# Mutational analysis of a nanobody interface with the UPF0225 protein HNO83_13795

The target is the UPF0225 protein HNO83_13795 from Actinomycetes, or possibly one domain of it. The site considered here brings together aromatic and aliphatic side chains from helices and strands, a loop with accessible backbone, and the C-terminal tail.

Target sequence: MTSRCPCLSGETYDACCGPLHRGEPAPTAERLMRSRFSAFALGDAGYLLRSWHPSTRPSALELDPGLTWYRLDIEHAERGGPFDRDGVVAFTAYYKGSERGSVHEVSRFVREGRDWFYLDALTAP

Starting nanobody (VHH, 115 residues): QLQLVESGGGLVQAGGSMRLSCAASRNDGIYWIGWHRQAPGKQRELVAKIQFGLMIYADSVKGRFTISRDNTKNTVYLQMNSLKVEDTAVYYCAALLTGEREPYWGQGTQVTVSS

In silico complex, binder last:
């Protein structure tokens, strides 16, 4: 039984991403990003879909069961604070499967009402 | 640079199955890799892709097609079951490298579904 949050915030799951997975709105874009990483680590495709903005949400997705996501480094954030309506978070996420690997992404987020949503990835610097 | 080589297309009867393969010249630095198709007179459309460890599907193929990846062979597969005449198209393997704006495309392989 794990007590540490998969996003490596240093908090327990129940004090960090757990409430967000259970329906509480993320207070910032960074917190949403951490909650989505935790969902990748826990295999929670439903949360990934719910936290994805409807305009960009895929109609169907599956997680790759052969990957274990074990580390998230938040590198940079622009806007995305409690009073912002958009934000950008740059990060590197680390996984292992048949080999070790990582993904670097600069993600856009938008807030509608009280809810932050993942929008998409920027493809250029 | 990235090279993509498709194989496995051809003629199949409606209700049948076919598997496409895409060999990639590398497996690192790929942000997404997958399949698009273009029927005559239509715009190219996404069929399925693997992005950030997610398998993502178009509505029109959900439940019938399965994308998978064998990293030891740098190969992506598209298993197409319960094929319909409307699946007839040229199927392209495509991939976007991390940090690039334009995807790389394979040469395409024809899939023809006859009634």
């Amino acid at each position: 039984m794990t007590s540490r949050c998969p996003c490596l915030s240093g908090e327990t799951y129940d004090a960090c991403c757990g409430p967000l997975h259970r329906g509480e709105p993320a207070p910032t874009a960074e917190r949403l990003m951490r909650s989505r990483f935790s969902a990748f680590a826990l295999g929670d495709a439903g949360y990934l879909l719910r936290s994805w903005h409807p305009s960009t949400r895929p109609s169907a997705l599956e997680l790759d069961p052969g990957l274990t996501w074990y580390r998230l480094d938040i590198e940079h954030a622009e806007r995305g604070g409690p009073f912002d309506r958009d934000g950008v978070v740059a990060f590197t996420a680390y996984y292992k499967g048949s080999e070790r690997g990582s993904v670097h992404e600069v993600s856009r987020f938008v807030r509608e009402g009280r809810d932050w949503f993942y929008l998409d990835a920027l493809t250029a610097p | 640079q990235l090279q993509l080589v498709e194989s496995g297309g051809g003629l199949v009867q409606a209700g049948g199955s076919m598997r496409l393969s895409c060999a990639a010249s590398r497996n690192d630095g790929i942000y997404w890799i997958g399949w698009h198709r273009q029927a005559p007179g239509k715009q190219r459309e996404l069929v399925a892709k693997i992005q950030f460890g997610l398998m993502i599907y178009a509505d029109s193929v959900k439940g019938r097609f399965t994308i998978s990846r064998d990293n030891t062979k740098n190969t992506v597969y598209l298993q197409m079951n319960s094929l319909k005449v409307e699946d007839t198209a040229v199927y392209y393997c495509a991939a976007l490298l991390t940090g690039e704006r334009e995807p790389y495309w394979g040469q395409g392989t024809q899939v023809t579904v006859s009634s």

Residues are numbered sequentially along each chain, without an antibody numbering scheme. All structures are computer models, and every effect on binding is predicted from them rather than measured.

In the starting model, the binder's CDR2 runs along the target loop from Pro58 to Asp64 and reaches a hydrophobic patch around target Phe40. CDR1 meets target Glu105 and Ala121, while CDR3 touches the tail at Ala124. Each step makes one mutation in the parent sequence, meaning the best design up to that point.

## The CDR2 backbone pairing and the CDR3 edge

The first step, M55L, leaves predicted affinity essentially unchanged, and methionine stays. Either residue at this CDR2 position pairs its backbone with that of target Glu62 and rests against Glu62 and Asp64. A main-chain hydrogen bond needs no particular side chain, which may explain the tolerance, although binder Phe52 loses contact with target Trp69 and Ala93.

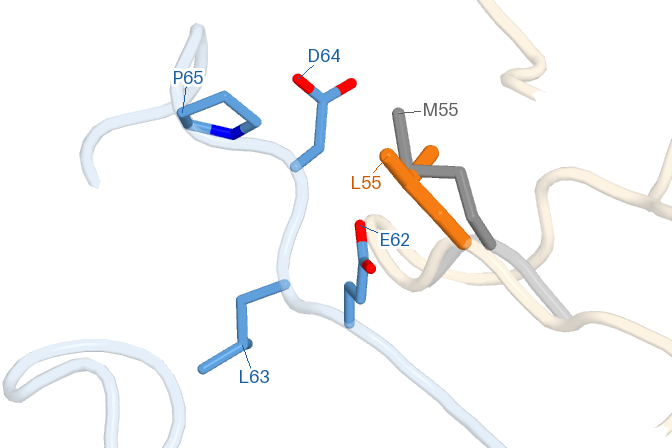
M55L beside target Glu62 and Asp64, with the old side chain in gray, the new one in orange and target residues in blue. Only one of the repeated predictions is pictured each time, with dashes for its possible hydrogen bonds; the text follows the consensus of the predictions, so the two can differ.

T98Y, in CDR3, is expected to enhance affinity and becomes part of the parent sequence. Threonine only grazes target His104, whereas tyrosine lies against Val103, Glu105 and Ala121 and hydrogen-bonds to Glu105. Binder Tyr31 gives up Glu105 and bonds to the backbone of target Ala121 instead. The gain plausibly comes from a ring long enough to cover this surface, tipped with a hydroxyl that suits a carboxylate.

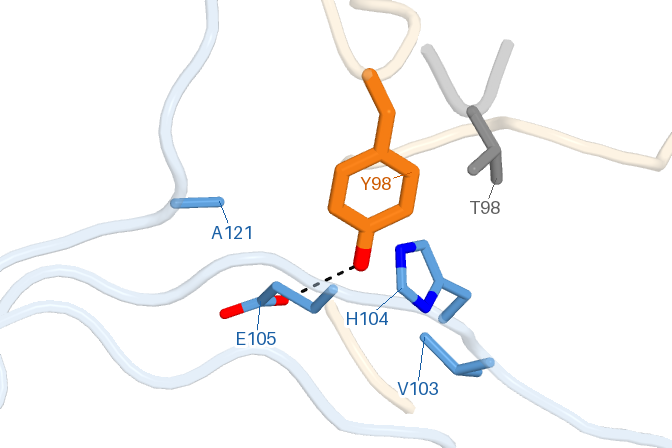
T98Y with target Val103, His104, Glu105 and Ala121.

## The hydrophobic patch and the surface around Glu105

With L54G, the design is predicted to bind more weakly, so leucine is retained. This CDR2 side chain nestles among target Phe40, Trp52, Leu61 and Leu63, while glycine merely skims the loop. The backbone hydrogen bond between binder Gly53 and target Asp64 also disappears. Lost hydrophobic burial is a likely cause, perhaps compounded by the flexibility of consecutive glycines.

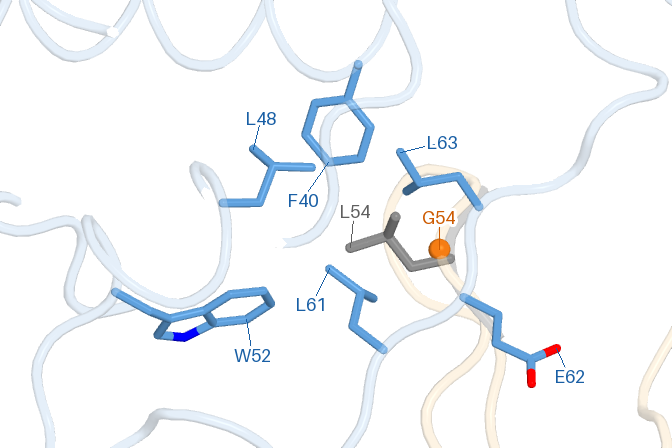
L54G among target Phe40, Trp52, Leu61 and Leu63.

The CDR1 mutation Y31V scores below the parent sequence and is discarded. Tyrosine leans on target Ala121 and bonds to its backbone, but valine has no hydroxyl and scarcely reaches it. Binder Tyr98 also shifts from target Val103 and Glu105 toward His104, suggesting that Tyr31 helps to position it.

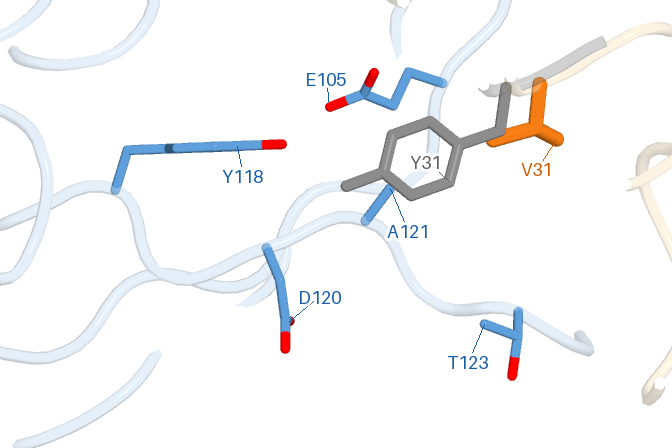
Y31V near target Glu105, Tyr118 and Ala121.

F52H, in CDR2, is expected to reduce affinity and is not kept. Phenylalanine sits against target Phe40, Trp69, Phe91, Ala93, Val103 and Glu105. Histidine retains the packing with Phe40 and forms a hydrogen bond to Glu105, but loses the rest. A smaller, more polar ring appears poorly suited to this largely nonpolar pocket, even with a new hydrogen bond.

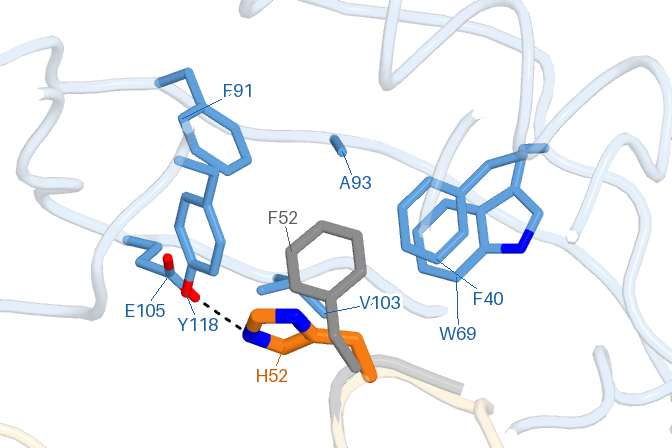
F52H with target Phe40, Trp69, Phe91 and Glu105.

Weaker binding is predicted for Y98R, and tyrosine remains in CDR3. Arginine could in principle form a salt bridge with target Glu105, yet in the model it only brushes Val103 and His104. The ring's packing and its hydrogen bond to Glu105 are gone, as is the bond from binder Tyr31 to target Ala121. A complementary charge nearby thus does not guarantee an interaction.

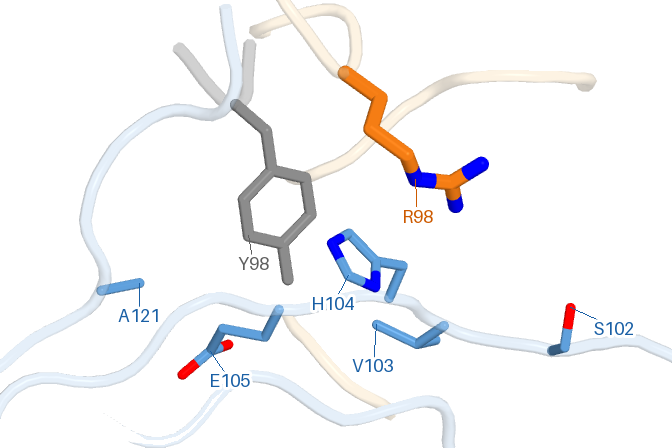
Y98R beside target Val103, His104 and Glu105.

## CDR2 along the target loop and pocket

M55Y scores below the parent sequence and is set aside. Tyrosine preserves the backbone pairing with target Glu62 and the contact with Asp64, and even adds a hydrogen bond to Asp64. The contacts therefore do not explain the decline.

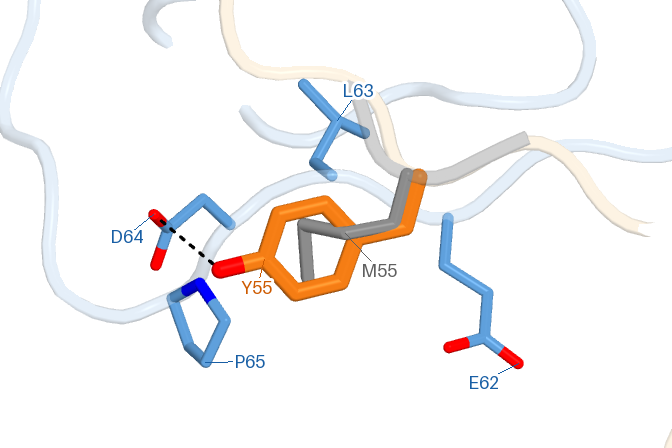
M55Y beside the target loop from Glu62 to Pro65.

The F52L variant is predicted to bind far more weakly, so phenylalanine stays. Leucine keeps only target Val103 as a partner and no longer engages the aromatic residues Phe40, Trp69 and Phe91. Hydrophobicity alone seems insufficient here, and the pocket probably needs the reach and flat face of a phenyl ring.

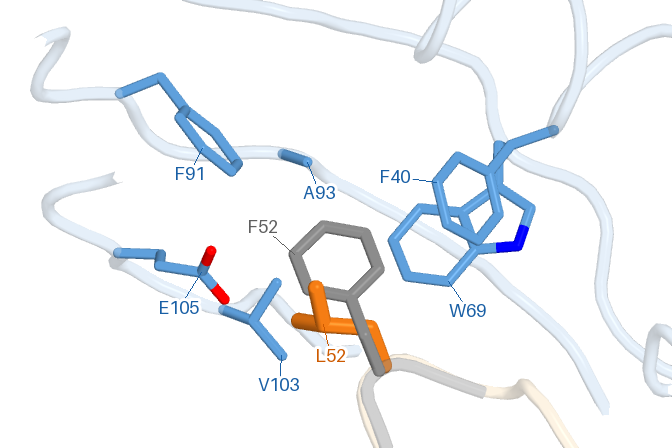
F52L with target Phe40, Trp69, Phe91 and Val103.

M55L, now tested in a parent sequence carrying Tyr98, is expected to enhance affinity and is carried forward. Like methionine, leucine pairs with the backbone of target Glu62 and touches Asp64, so the contacts offer no reason for the gain. Since the same mutation was neutral earlier, its predicted effect may depend on the rest of the sequence or on variation between models.

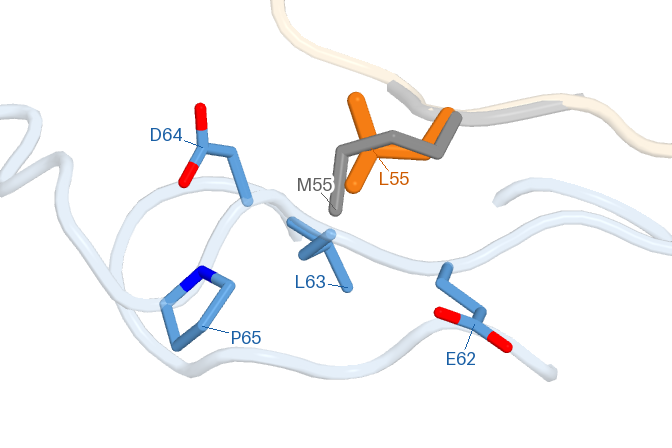
M55L with target Glu62, Leu63, Asp64 and Pro65.

At the adjacent CDR2 position, I56V scores below the new parent sequence and is dropped. Both side chains rest on target Pro58, and binder Tyr31 gains a hydrogen bond to target Tyr118. Valine, one carbon smaller, may cover the proline less fully, but no lost contact confirms this.

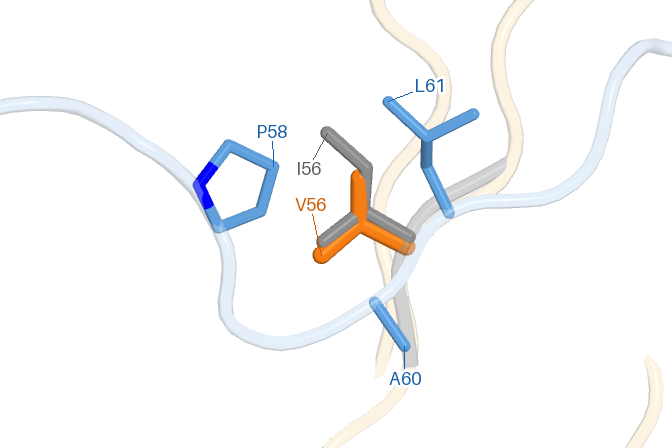
I56V near target Pro58, Ala60 and Leu61.

## The target's tail and the aromatic contacts

The CDR3 step G99I scores about level with the parent sequence, which keeps its glycine. Glycine has only glancing contact with target Leu122, Thr123 and Ala124, and isoleucine is similarly peripheral at Pro125. Although binder Tyr31 picks up target Thr123, the added side chain apparently finds little surface to bury.

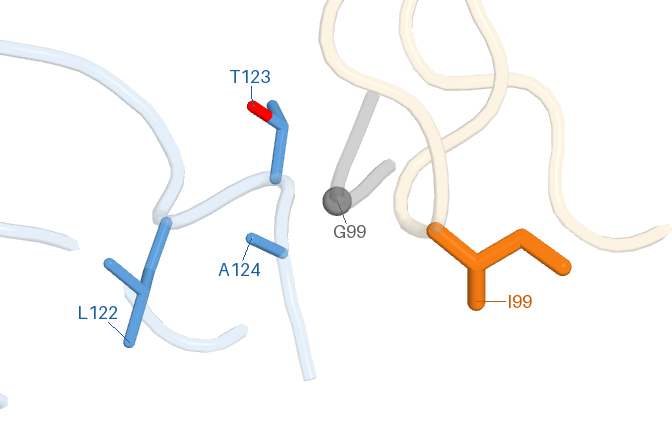
G99I alongside target Leu122, Thr123 and Ala124.

F52Y is expected to reduce affinity sharply and is rejected. The ring still meets target Phe40, Trp69 and Val103, but parts from Phe91, Ala93 and Glu105. Nearby, binder Tyr31 switches its hydrogen bond from target Ala121 to Glu105, and binder Tyr98 loses its hold on Glu105. The pocket seems to lack room or a polar partner for the extra hydroxyl.

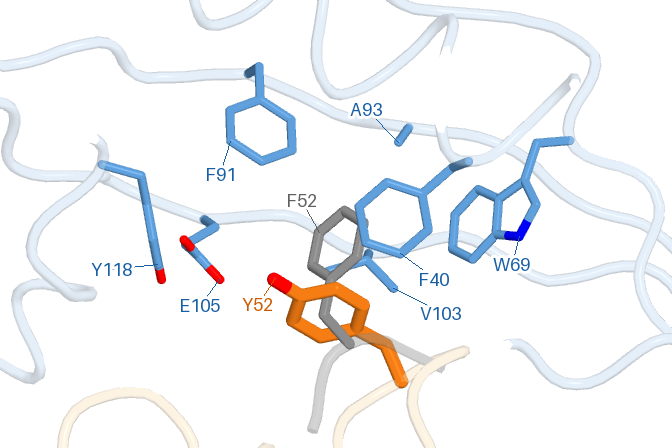
F52Y with target Phe40, Trp69, Phe91, Ala93 and Val103.

Y31I scores far below the parent sequence and is not adopted. Isoleucine touches target Thr123 in place of Ala121 and Leu122, and its side chain cannot bond to the Ala121 backbone. Binder Tyr98 moves from target Glu105 and Ala121 to His104 and Val106. As with valine, removing the CDR1 tyrosine disturbs CDR3, which supports the inference that the two tyrosines act together.

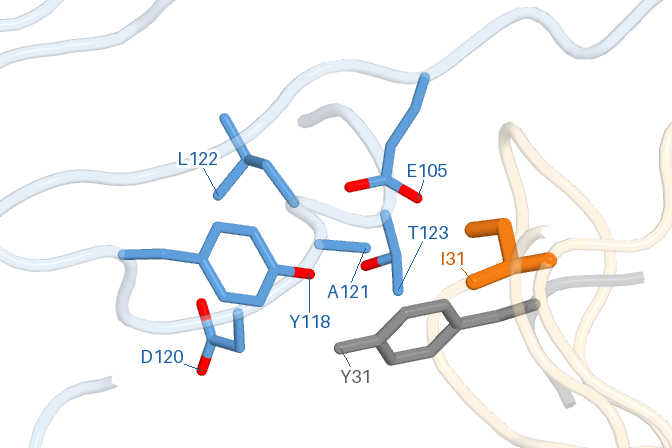
Y31I near target Ala121, Leu122 and Thr123.

## The flanks of the pocket

Much weaker binding is predicted for Q51V in CDR2, and glutamine is retained. It only just reaches target Trp52 and Tyr118, while valine makes no persistent contact, and binder Phe52 loses touch with target Glu105. These small differences do not account for so large an effect. Gln51 may help to shape the loop that presents Phe52.

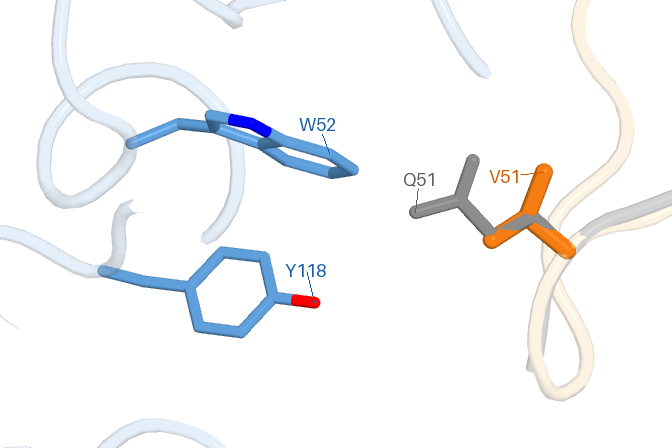
Q51V with target Trp52 and Tyr118.

Y98V is expected to reduce affinity greatly, leaving the parent sequence unchanged. Tyrosine here hydrogen-bonds to target Glu105 and lies against Glu105, Ala121 and Pro125, whereas valine has no lasting contact with the target. Like the original threonine, it is probably too short, and added CDR2 contacts with target Ala60 and Glu62 do not make up the loss.

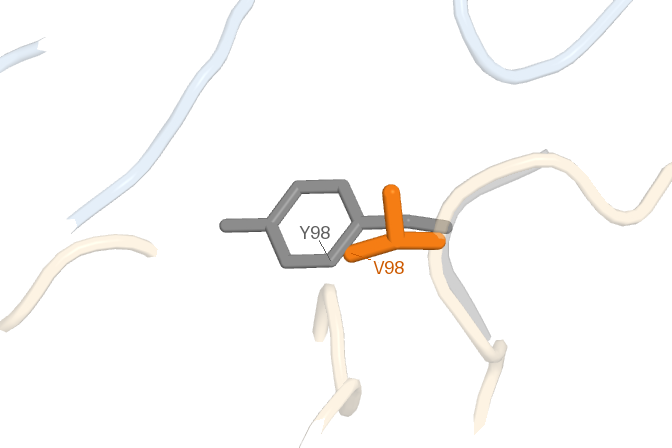
Y98V with the previous binder superimposed on the new pose, and no target residue near enough to be drawn.

I56L scores below the parent sequence, so isoleucine stays. Leucine keeps the contact with target Pro58 and adds Leu61, while binder Tyr31 gains a bond to target Tyr118 and binder Phe52 loses target Ala93. The contacts give no clear cause, though this step and I56V together suggest that both size and branching matter.

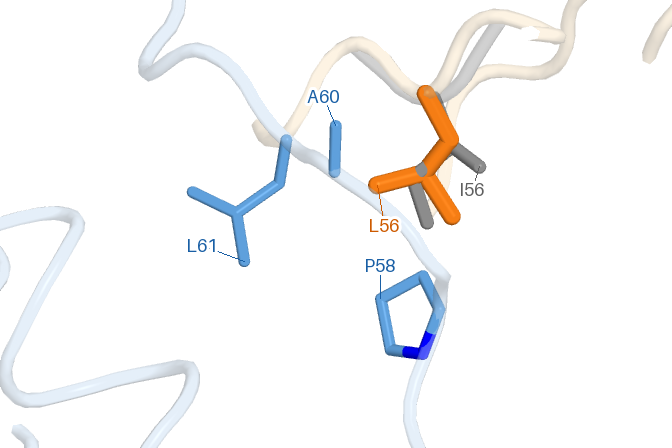
I56L beside target Pro58, Ala60 and Leu61.

## The interface as a whole

The best design is M55L+T98Y, which is predicted to bind far more tightly than the starting nanobody. Its interface is modelled with moderate confidence.

Final sequence: QLQLVESGGGLVQAGGSMRLSCAASRNDGIYWIGWHRQAPGKQRELVAKIQFGLLIYADSVKGRFTISRDNTKNTVYLQMNSLKVEDTAVYYCAALLYGEREPYWGQGTQVTVSS

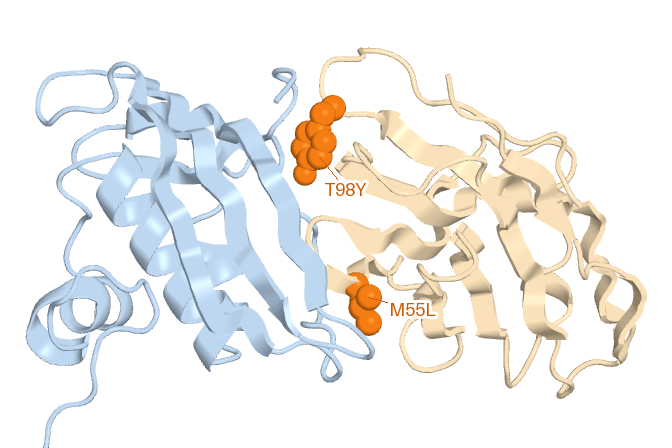
The final complex, with the target in pale blue, the binder in pale orange and the side chains changed by M55L+T98Y as orange spheres.

The predictions favor a binder with a hydrophobic CDR2 core. Position 52 calls for phenylalanine in the pocket lined by target Phe40, Trp69 and Phe91, and position 54 for a substantial nonpolar side chain such as leucine. Binder Gly53 and Leu55 pair through their backbones with target Asp64 and Glu62, while isoleucine is the preferred residue of those tried at position 56, against target Pro58.

Beside this core, the models favor tyrosines at binder positions 31 and 98, where they combine packing with hydrogen bonds to the target's Ala121 backbone and Glu105, respectively. They disfavor short branched replacements for either tyrosine, arginine at 98, glycine at 54, tyrosine at 55, and histidine, leucine or tyrosine at 52. Binder Gln51 is best preserved despite its slight contact with the target, whereas position 99 accepts isoleucine with no predicted benefit.